Side-chain changes in a nanobody against methionyl-tRNA formyltransferase

The target was methionyl-tRNA formyltransferase from Bacillota, possibly a single domain of it.

Target sequence: MNIEIEPLFTERVDFDTFSKSDLRAVKIVNCEEVPKSSKLLKFTLDDGTNDERIILSGIKEFYRPEELIGKNVIAILNLPPRNMMGMESNGMLLSFECKVDGKEIVKLSFIDDGVIPGSKLY

Starting nanobody (both chains numbered sequentially): QVQLVESGGGLVQAGGSLRLSCAASGFTISSADTRWYRQAPGKEREWVAAILSTDGGTYYADSVKGRFTISRDNAKNTVYLQMNSLKPEDTAVYYCNVDILVRFGQLEEYWGQGTQVTVSA

Predicted structure:
């Protein structure tokens, strides 16, 4: 079994720079395949506000929508919006990745059900 | 370095045919969803056709269904748009577009420079 993991850091980051990233627990309220896309899933997220947050993610090859609905994950919320397939994406779901025997392994950052959506990660 | 180069455009009379090519370098074309877009003078860029990486499924805008065919040649790392029964309203710059998975969950779009198609009455 040949496991490839990105090497640890080469540069240090100060705490103020790290703290600028708005990392939150979010709950996956809905997840849908994006029509005419091999790669995108569309996530409707509870970010602890009254508004639904939409994030598009290229993880369709790794997950089916039904296995994700109801799960809690970590997202960075304060990235500039991106438009993908005519839809606005606000943030990015965090994932772990490595290769095993040349094959991409990707896992979302699943967290405990007891974490309240919108809780800030430090 | 990811690069897309469109070719095959030109001047053609209404009812004629052209085949556009989108030659890819720096990545494997079969690993990406590939789309053709077009932009006529004074109009917004509009989607024309797509071929998907997973199943090779093809999709078309209503305005081109039955006239245009998108295909992929993996050996040549190239996507084609066969355009038949051309109309003056098909006159536009045609662009090739791909979505490439750069990091997990993160897609980057790449565009070619475009190729001019002019259909005379």
């Amino acid at each position: 079994m040949n496991i490839e993991i990105e090497p640890l850091f080469t540069e240090r980051v100060d705490f103020d720079t790290f703290s600028k990233s708005d990392l939150r627990a979010v709950k996956i309220v809905n997840c849908e395949e994006v029509p005419k896309s091999s790669k995108l899933l569309k996530f409707t997220l509870d970010d602890g506000t009254n508004d639904e947050r939409i994030i598009l993610s290229g993880i369709k090859e790794f997950y089916r929508p039904e296995e994700l609905i109801g799960k809690n994950v970590i997202a960075i919320l304060n990235l500039p919006p991106r438009n993908m397939m005519g839809m606005e994406s606000n943030g990015m779901l965090l994932s772990f990745e490595c290769k095993v025997d040349g094959k991409e392994i990707v896992k979302l950052s699943f967290i405990d059900d007891g974490v309240i959506p919108g809780s800030k990660l430090y | 370095q990811v690069q897309l180069v469109e070719s095959g455009g030109g001047l053609v009379q209404a009812g004629g045919s052209l085949r556009l090519s989108c030659a890819a370098s720096g990545f494997t074309i079969s690993s990406a969803d590939t789309r053709w877009y077009r932009q006529a003078p004074g109009k917004e860029r509009e989607w024309v056709a797509a071929i998907l990486s997973t199943d090779g499924g093809t999709y078309y805008a209503d305005s081109v269904k039955g006239r245009f065919t998108i295909s992929r040649d993996n050996a040549k790392n190239t996507v084609y748009l066969q355009m038949n029964s051309l109309k003056p309203e098909d006159t536009a710059v045609y662009y090739c577009n791909v979505d490439i998975l750069v990091r997990f969950g993160q897609l980057e779009e790449y565009w070619g420079q475009g190729t001019q198609v002019t259909v005379s009455a």

All structures and effects described here are computed predictions, untested by experiment.

The first mutant was Phe104Val, in CDR3, where the phenylalanine packed against target Glu97 and hydrogen-bonded to it through the backbone. Predicted affinity was essentially unchanged, and the starting design remained the parent. Valine lost the hydrogen bond but packed on target Ser95, Glu97 and Val106, suggesting that the ring was dispensable.

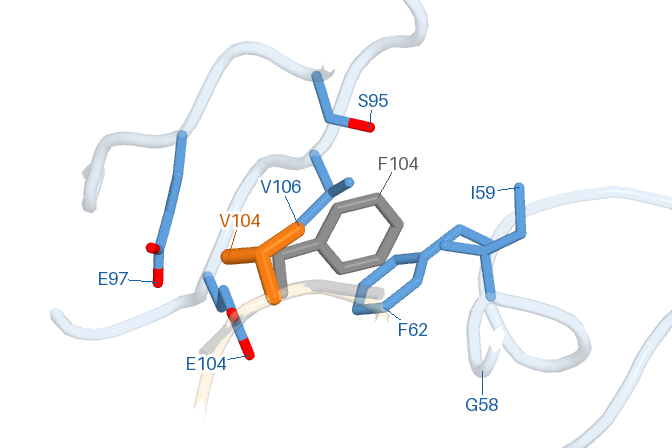
Phe104Val near target Ser95, Glu97 and Val106, with the old side chain gray, the new one orange and target residues blue. The close-ups each come from a single predicted structure, whose polar contacts are dashed; some don't hold up in repeat predictions, and the text doesn't count them.

In Thr54Val+Gly105Arg, the CDR2 threonine had rested on target Ser38, and the CDR3 glycine had formed a backbone hydrogen bond with target Gly58. Predicted affinity rose, and this became the parent. Val54 added a backbone hydrogen bond to Ser38. Arg105 kept the glycine's bond, added another to the Gly58 backbone, packed on target Gly58, Ile59 and Phe62, and formed salt bridges with target Glu61 and Glu104. A long cationic side chain suits such a hydrophobic patch edged with acids, although neither change was tried alone.

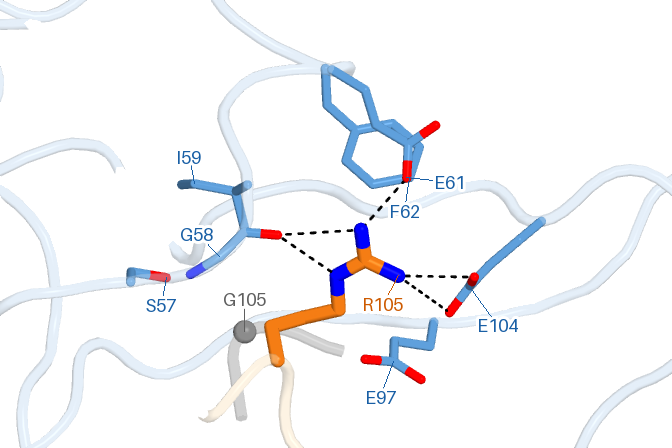
Gly105Arg with target Gly58, Ile59, Glu61, Phe62 and Glu104.

Leu101Ser replaced a CDR3 leucine lying against target Lys39 and Gly58. The change was computed to be unfavorable. Serine only grazed Lys39, and binder Arg105 lost its salt bridge to target Glu61. The leucine's nonpolar bulk probably helped to seat the loop.

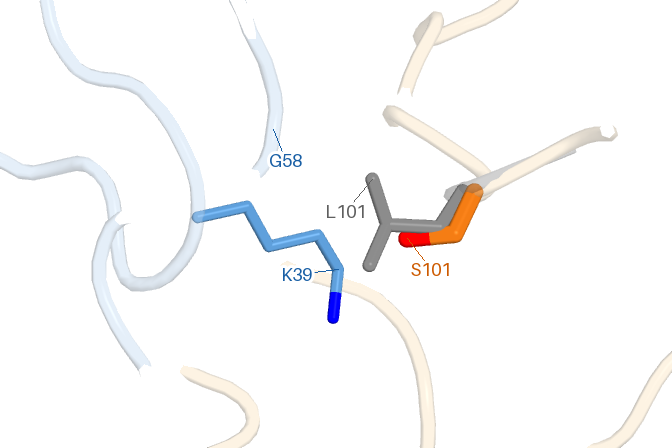
Leu101Ser with target Lys39 and Gly58.

Asp33Thr+Leu101Phe altered the same leucine and a CDR1 aspartate, which hydrogen-bonded to the side chain and backbone of target Ser38 and paired with target Lys39. The combination was predicted to be severely damaging, and no reliable binding pose emerged. Loss of the carboxylate or crowding by the ring could have been responsible.

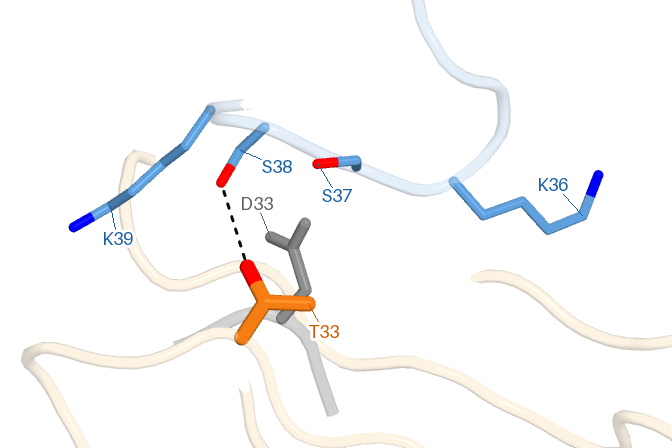
Asp33Thr beside target Lys36, Ser37, Ser38 and Lys39.

Ile100Leu changed a CDR3 residue with no lasting target contact. It was predicted to be advantageous and was carried forward. Leucine made no steady contact either, but binder Gln106 now packed on target Met84, so the benefit may have come indirectly, through loop shape.

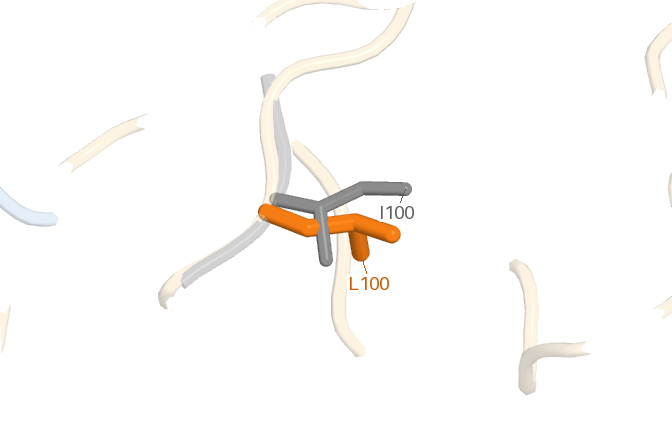
Ile100Leu, with no target residue close enough to be drawn.

Arg35Lys+Leu107Ile involved a CDR1 arginine that hydrogen-bonded to the backbone of target Lys36 and packed on target Met85. The CDR3 leucine touched target Lys39, Leu40 and Met84, with a backbone hydrogen bond to target Arg82. Predicted affinity fell. Isoleucine preserved the leucine's contacts, whereas lysine kept only Met85. Binder Ser53 and Val54 lost backbone bonds to target Ser38, and Asp33 its salt bridge. Positive charge alone may not substitute for arginine's reach and hydrogen-bonding geometry.

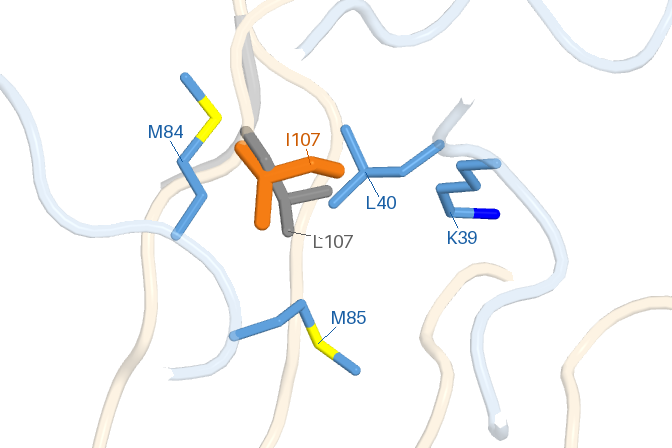
Leu107Ile with target Lys39, Leu40, Met84 and Met85.

Arg35Asn+Phe104Ser replaced that arginine together with the phenylalanine, which by then lay on target Met92. The pair was computed to be strongly unfavorable. Ser104 still touched Met92, but Asn35, presumably too short, made no steady contact. Salt bridges from binder Asp33 and Asp99 to target Lys39, and from binder Arg103 to target Glu6, disappeared. New contacts by binder Arg105 and Gln106 did not compensate.

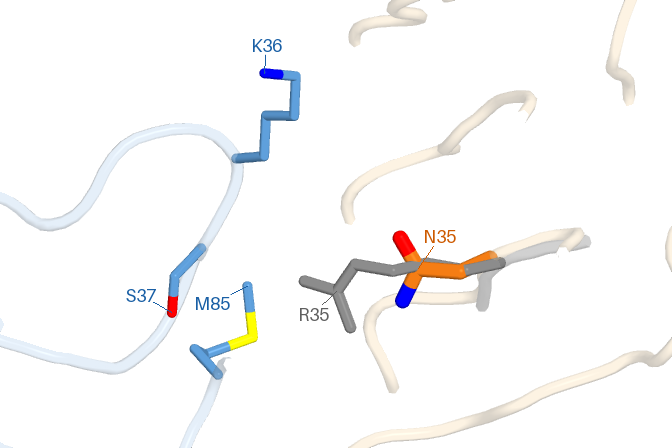
Arg35Asn with target Lys36, Ser37 and Met85.

Asp99Ser+Leu107Lys exchanged the CDR3 aspartate paired with target Lys39 and the leucine packed beside that lysine. Predicted affinity dropped sharply, leaving no dependable pose. Removing an acid while placing a positive charge near target Lys39 and Arg82 plausibly caused repulsion, but the two effects could not be separated.

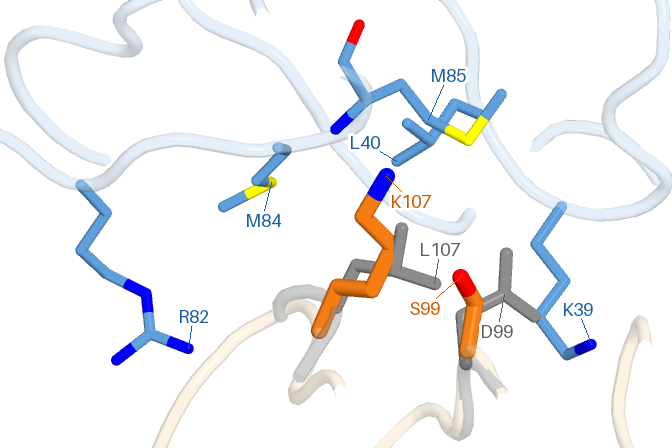
Asp99Ser+Leu107Lys laid onto the parent's pose, with target Lys39, Leu40, Arg82, Met84 and Met85.

In Asp33Asn+Phe104Ala, the original residues had engaged target Ser38 and Lys39, and target Met92, respectively. This mutant was predicted to be highly damaging and could not be placed reliably on the target. Both mutants lacking Asp33 had now lost their pose, hinting that its carboxylate mattered, though each carried a second change.

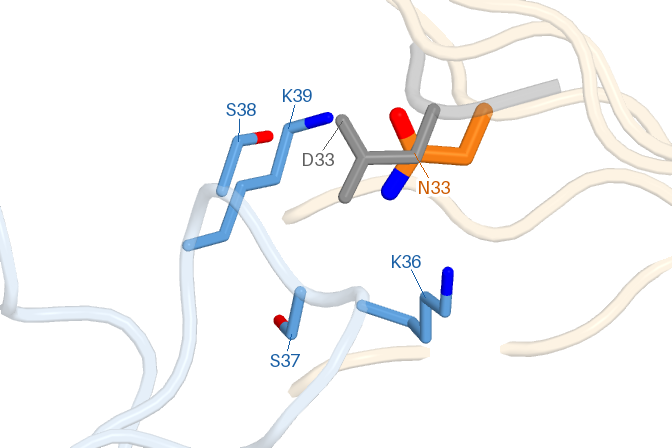
Asp33Asn with target Lys36, Ser37, Ser38 and Lys39.

Asp99Tyr+Arg105Lys replaced an acidic partner of target Lys39 and the arginine spanning target Gly58, Ile59, Glu61, Phe62 and Glu104. Predicted affinity declined. Tyrosine traded the salt bridge for packing on target Met84 and Met85 and a hydrogen bond to the Met85 backbone. Lysine retained Glu104 but lost Glu61 and the extra bond to Gly58. The weakened polar network probably outweighed the new packing.

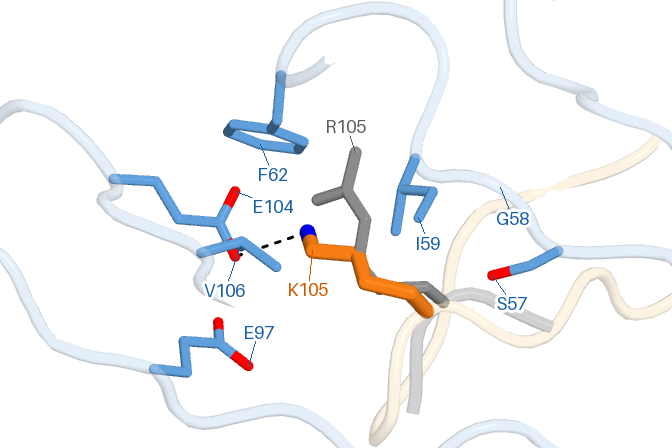
Arg105Lys with target Gly58, Ile59, Phe62, Glu104 and Val106.

Arg35Asn+Phe104Asp again changed the arginine contacting target Lys36 and Met85 and the phenylalanine on Met92. Predicted affinity fell steeply. Asn35 was disengaged, and the same salt bridges vanished as with Arg35Asn+Phe104Ser. Asp104 lay near the like charge of target Glu97, as did binder Arg103 near target Arg82. Repulsion may have contributed, but the serine mutant had suffered heavily without it.

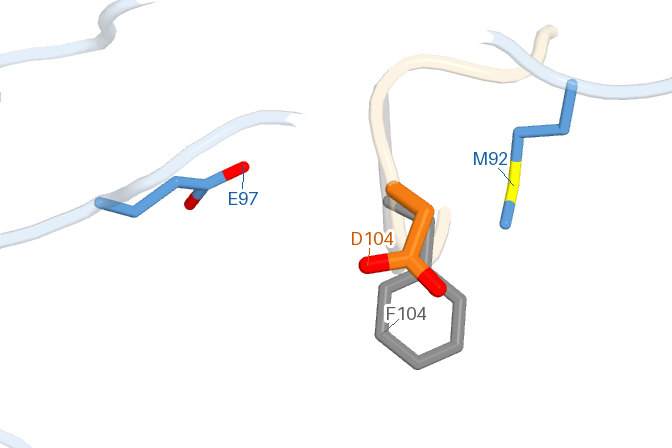
Phe104Asp with target Met92 and Glu97.

Glu109Ala shortened a CDR3 residue that merely brushed target Met85. It was computed to be unfavorable. Alanine made no steady contact, and salt bridges were lost from binder Asp33 and Asp99 to target Lys39 and from binder Glu108 to target Arg82. The glutamate may have supported the loop's conformation or its attraction to this basic surface.

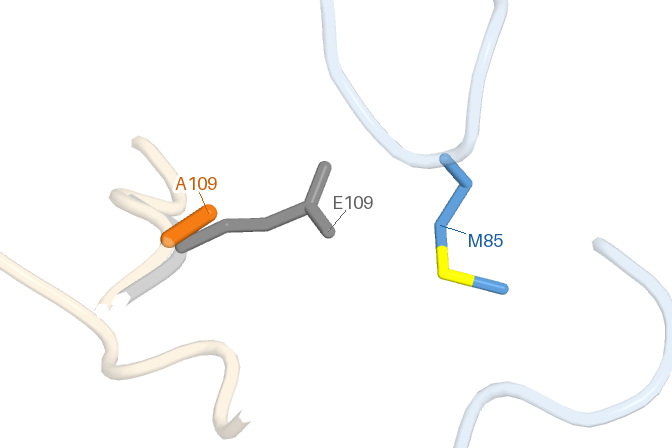
Glu109Ala with target Met85.

Arg35Met+Leu101Glu replaced the arginine bonded to target Lys36 and the leucine on target Lys39 and Gly58. The predicted loss of affinity was large. Methionine packed on Lys36 and Met85 without the hydrogen bond, while glutamate touched Lys39 without forming a salt bridge and lost Gly58. Binder Asp33 and Asp99 also released Lys39. Apparently neither side chain supplied the chemistry it displaced.

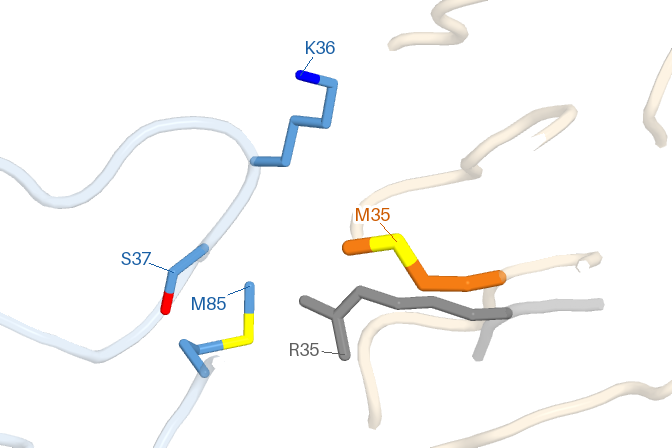
Arg35Met with target Lys36, Ser37 and Met85.

Gly57Pro+Val102Asn changed a CDR2 glycine with no steady target contact and a CDR3 valine at the fringe of target Arg82. The pair was computed to be favorable and became the parent. Neither position gained contacts. Binder Leu52 gained packing on target Ser38, while the Asp33 salt bridge and the backbone bonds from binder Ser53 and Val54 were lost. Proline may have stiffened CDR2, but the contacts did not explain the gain.

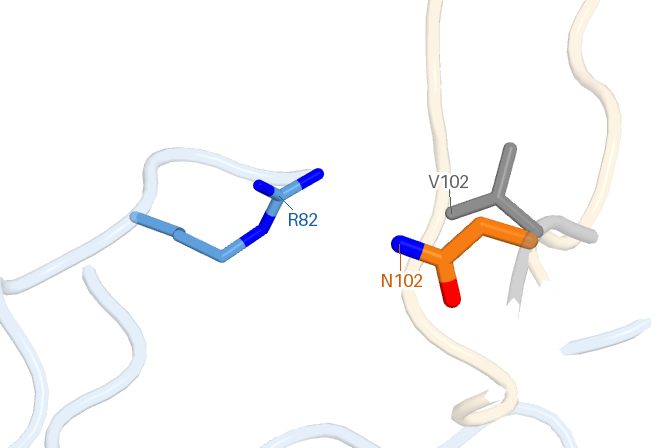
Val102Asn with target Arg82.

Arg105Trp+Leu107Met replaced the arginine bridging target Glu61 and Glu104 and the leucine now packed on target Lys39, Leu40, Met84 and Met85. Predicted affinity decreased. Tryptophan kept much of the packing and hydrogen-bonded to target Glu97, but could form no salt bridges; methionine lost Lys39 and Met85. Either deficit might account for the result.

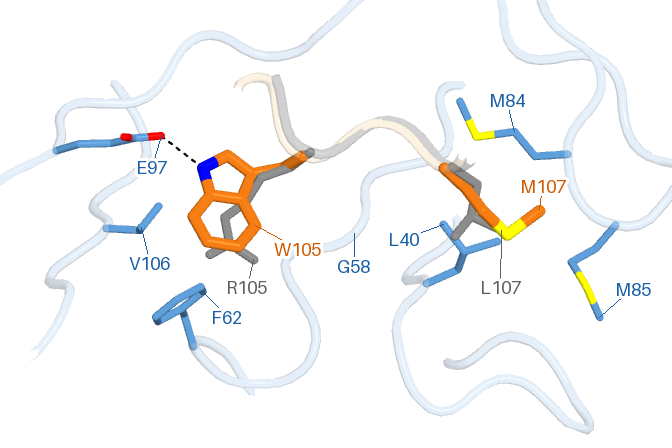
Arg105Trp+Leu107Met with target Leu40, Gly58, Phe62, Met84, Met85, Glu97 and Val106.

Arg35Glu reversed the charge of the residue contacting target Met85 and the Lys36 backbone. It was predicted to be damaging. Glutamate made no steady contact, despite the nearby lysine. This single change supported the inference that the site favored a long hydrogen-bond donor to the backbone.

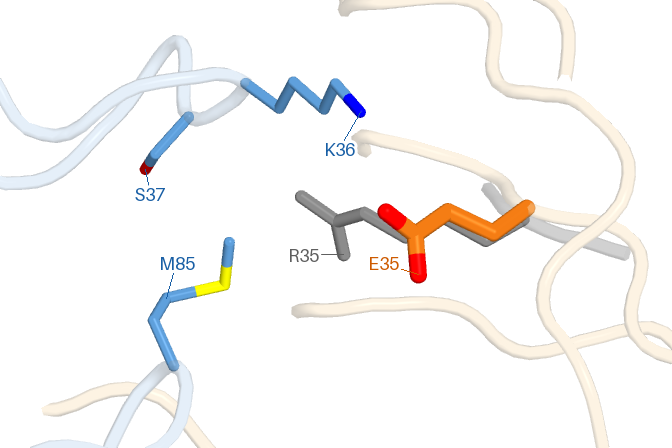
Arg35Glu with target Lys36, Ser37 and Met85.

The best design carried Thr54Val+Gly57Pro+Ile100Leu+Val102Asn+Gly105Arg. Its interface was modelled with confidence, and its predicted affinity was far above that of the starting nanobody.

Final sequence: QVQLVESGGGLVQAGGSLRLSCAASGFTISSADTRWYRQAPGKEREWVAAILSVDGPTYYADSVKGRFTISRDNAKNTVYLQMNSLKPEDTAVYYCNVDLLNRFRQLEEYWGQGTQVTVSA

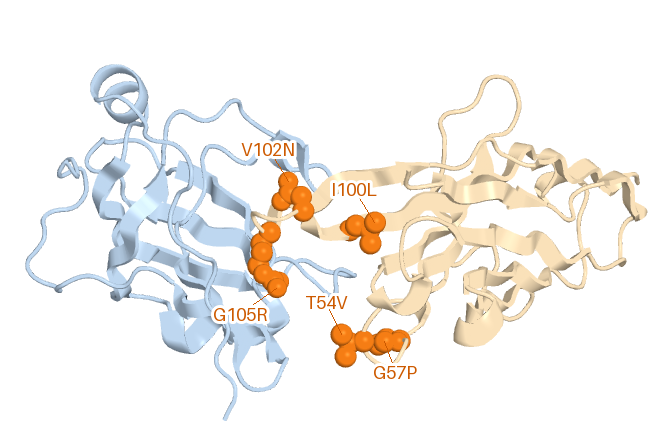
The final complex, with the target pale blue, the binder pale orange and side chains differing from the start as orange spheres.

The predictions favored a binder that held the target's Lys36–Lys39 loop with Asp33 and Arg35 as hydrogen-bonding partners, supported by Ser31, Trp47, Leu52, Ser53 and Tyr59. In CDR3, they favored leucine at 101 against target Lys39 and Gly58, and leucine at 107 against target Lys39, Leu40, Met84 and Met85. Arginine suited position 105, combining packing on target Ile59 and Phe62 with salt bridges to Glu61 and Glu104, while binder Arg103 paired with target Glu6 and Glu97. Position 104 tolerated valine in the starting design.

The models argued against replacing binder Arg35, putting polar residues at 101 or removing Glu109. Less certainly, since the evidence came from paired changes, they disfavored losing Asp33, Asp99 or Arg105, and placing a positive charge at 107 or a negative one at 104.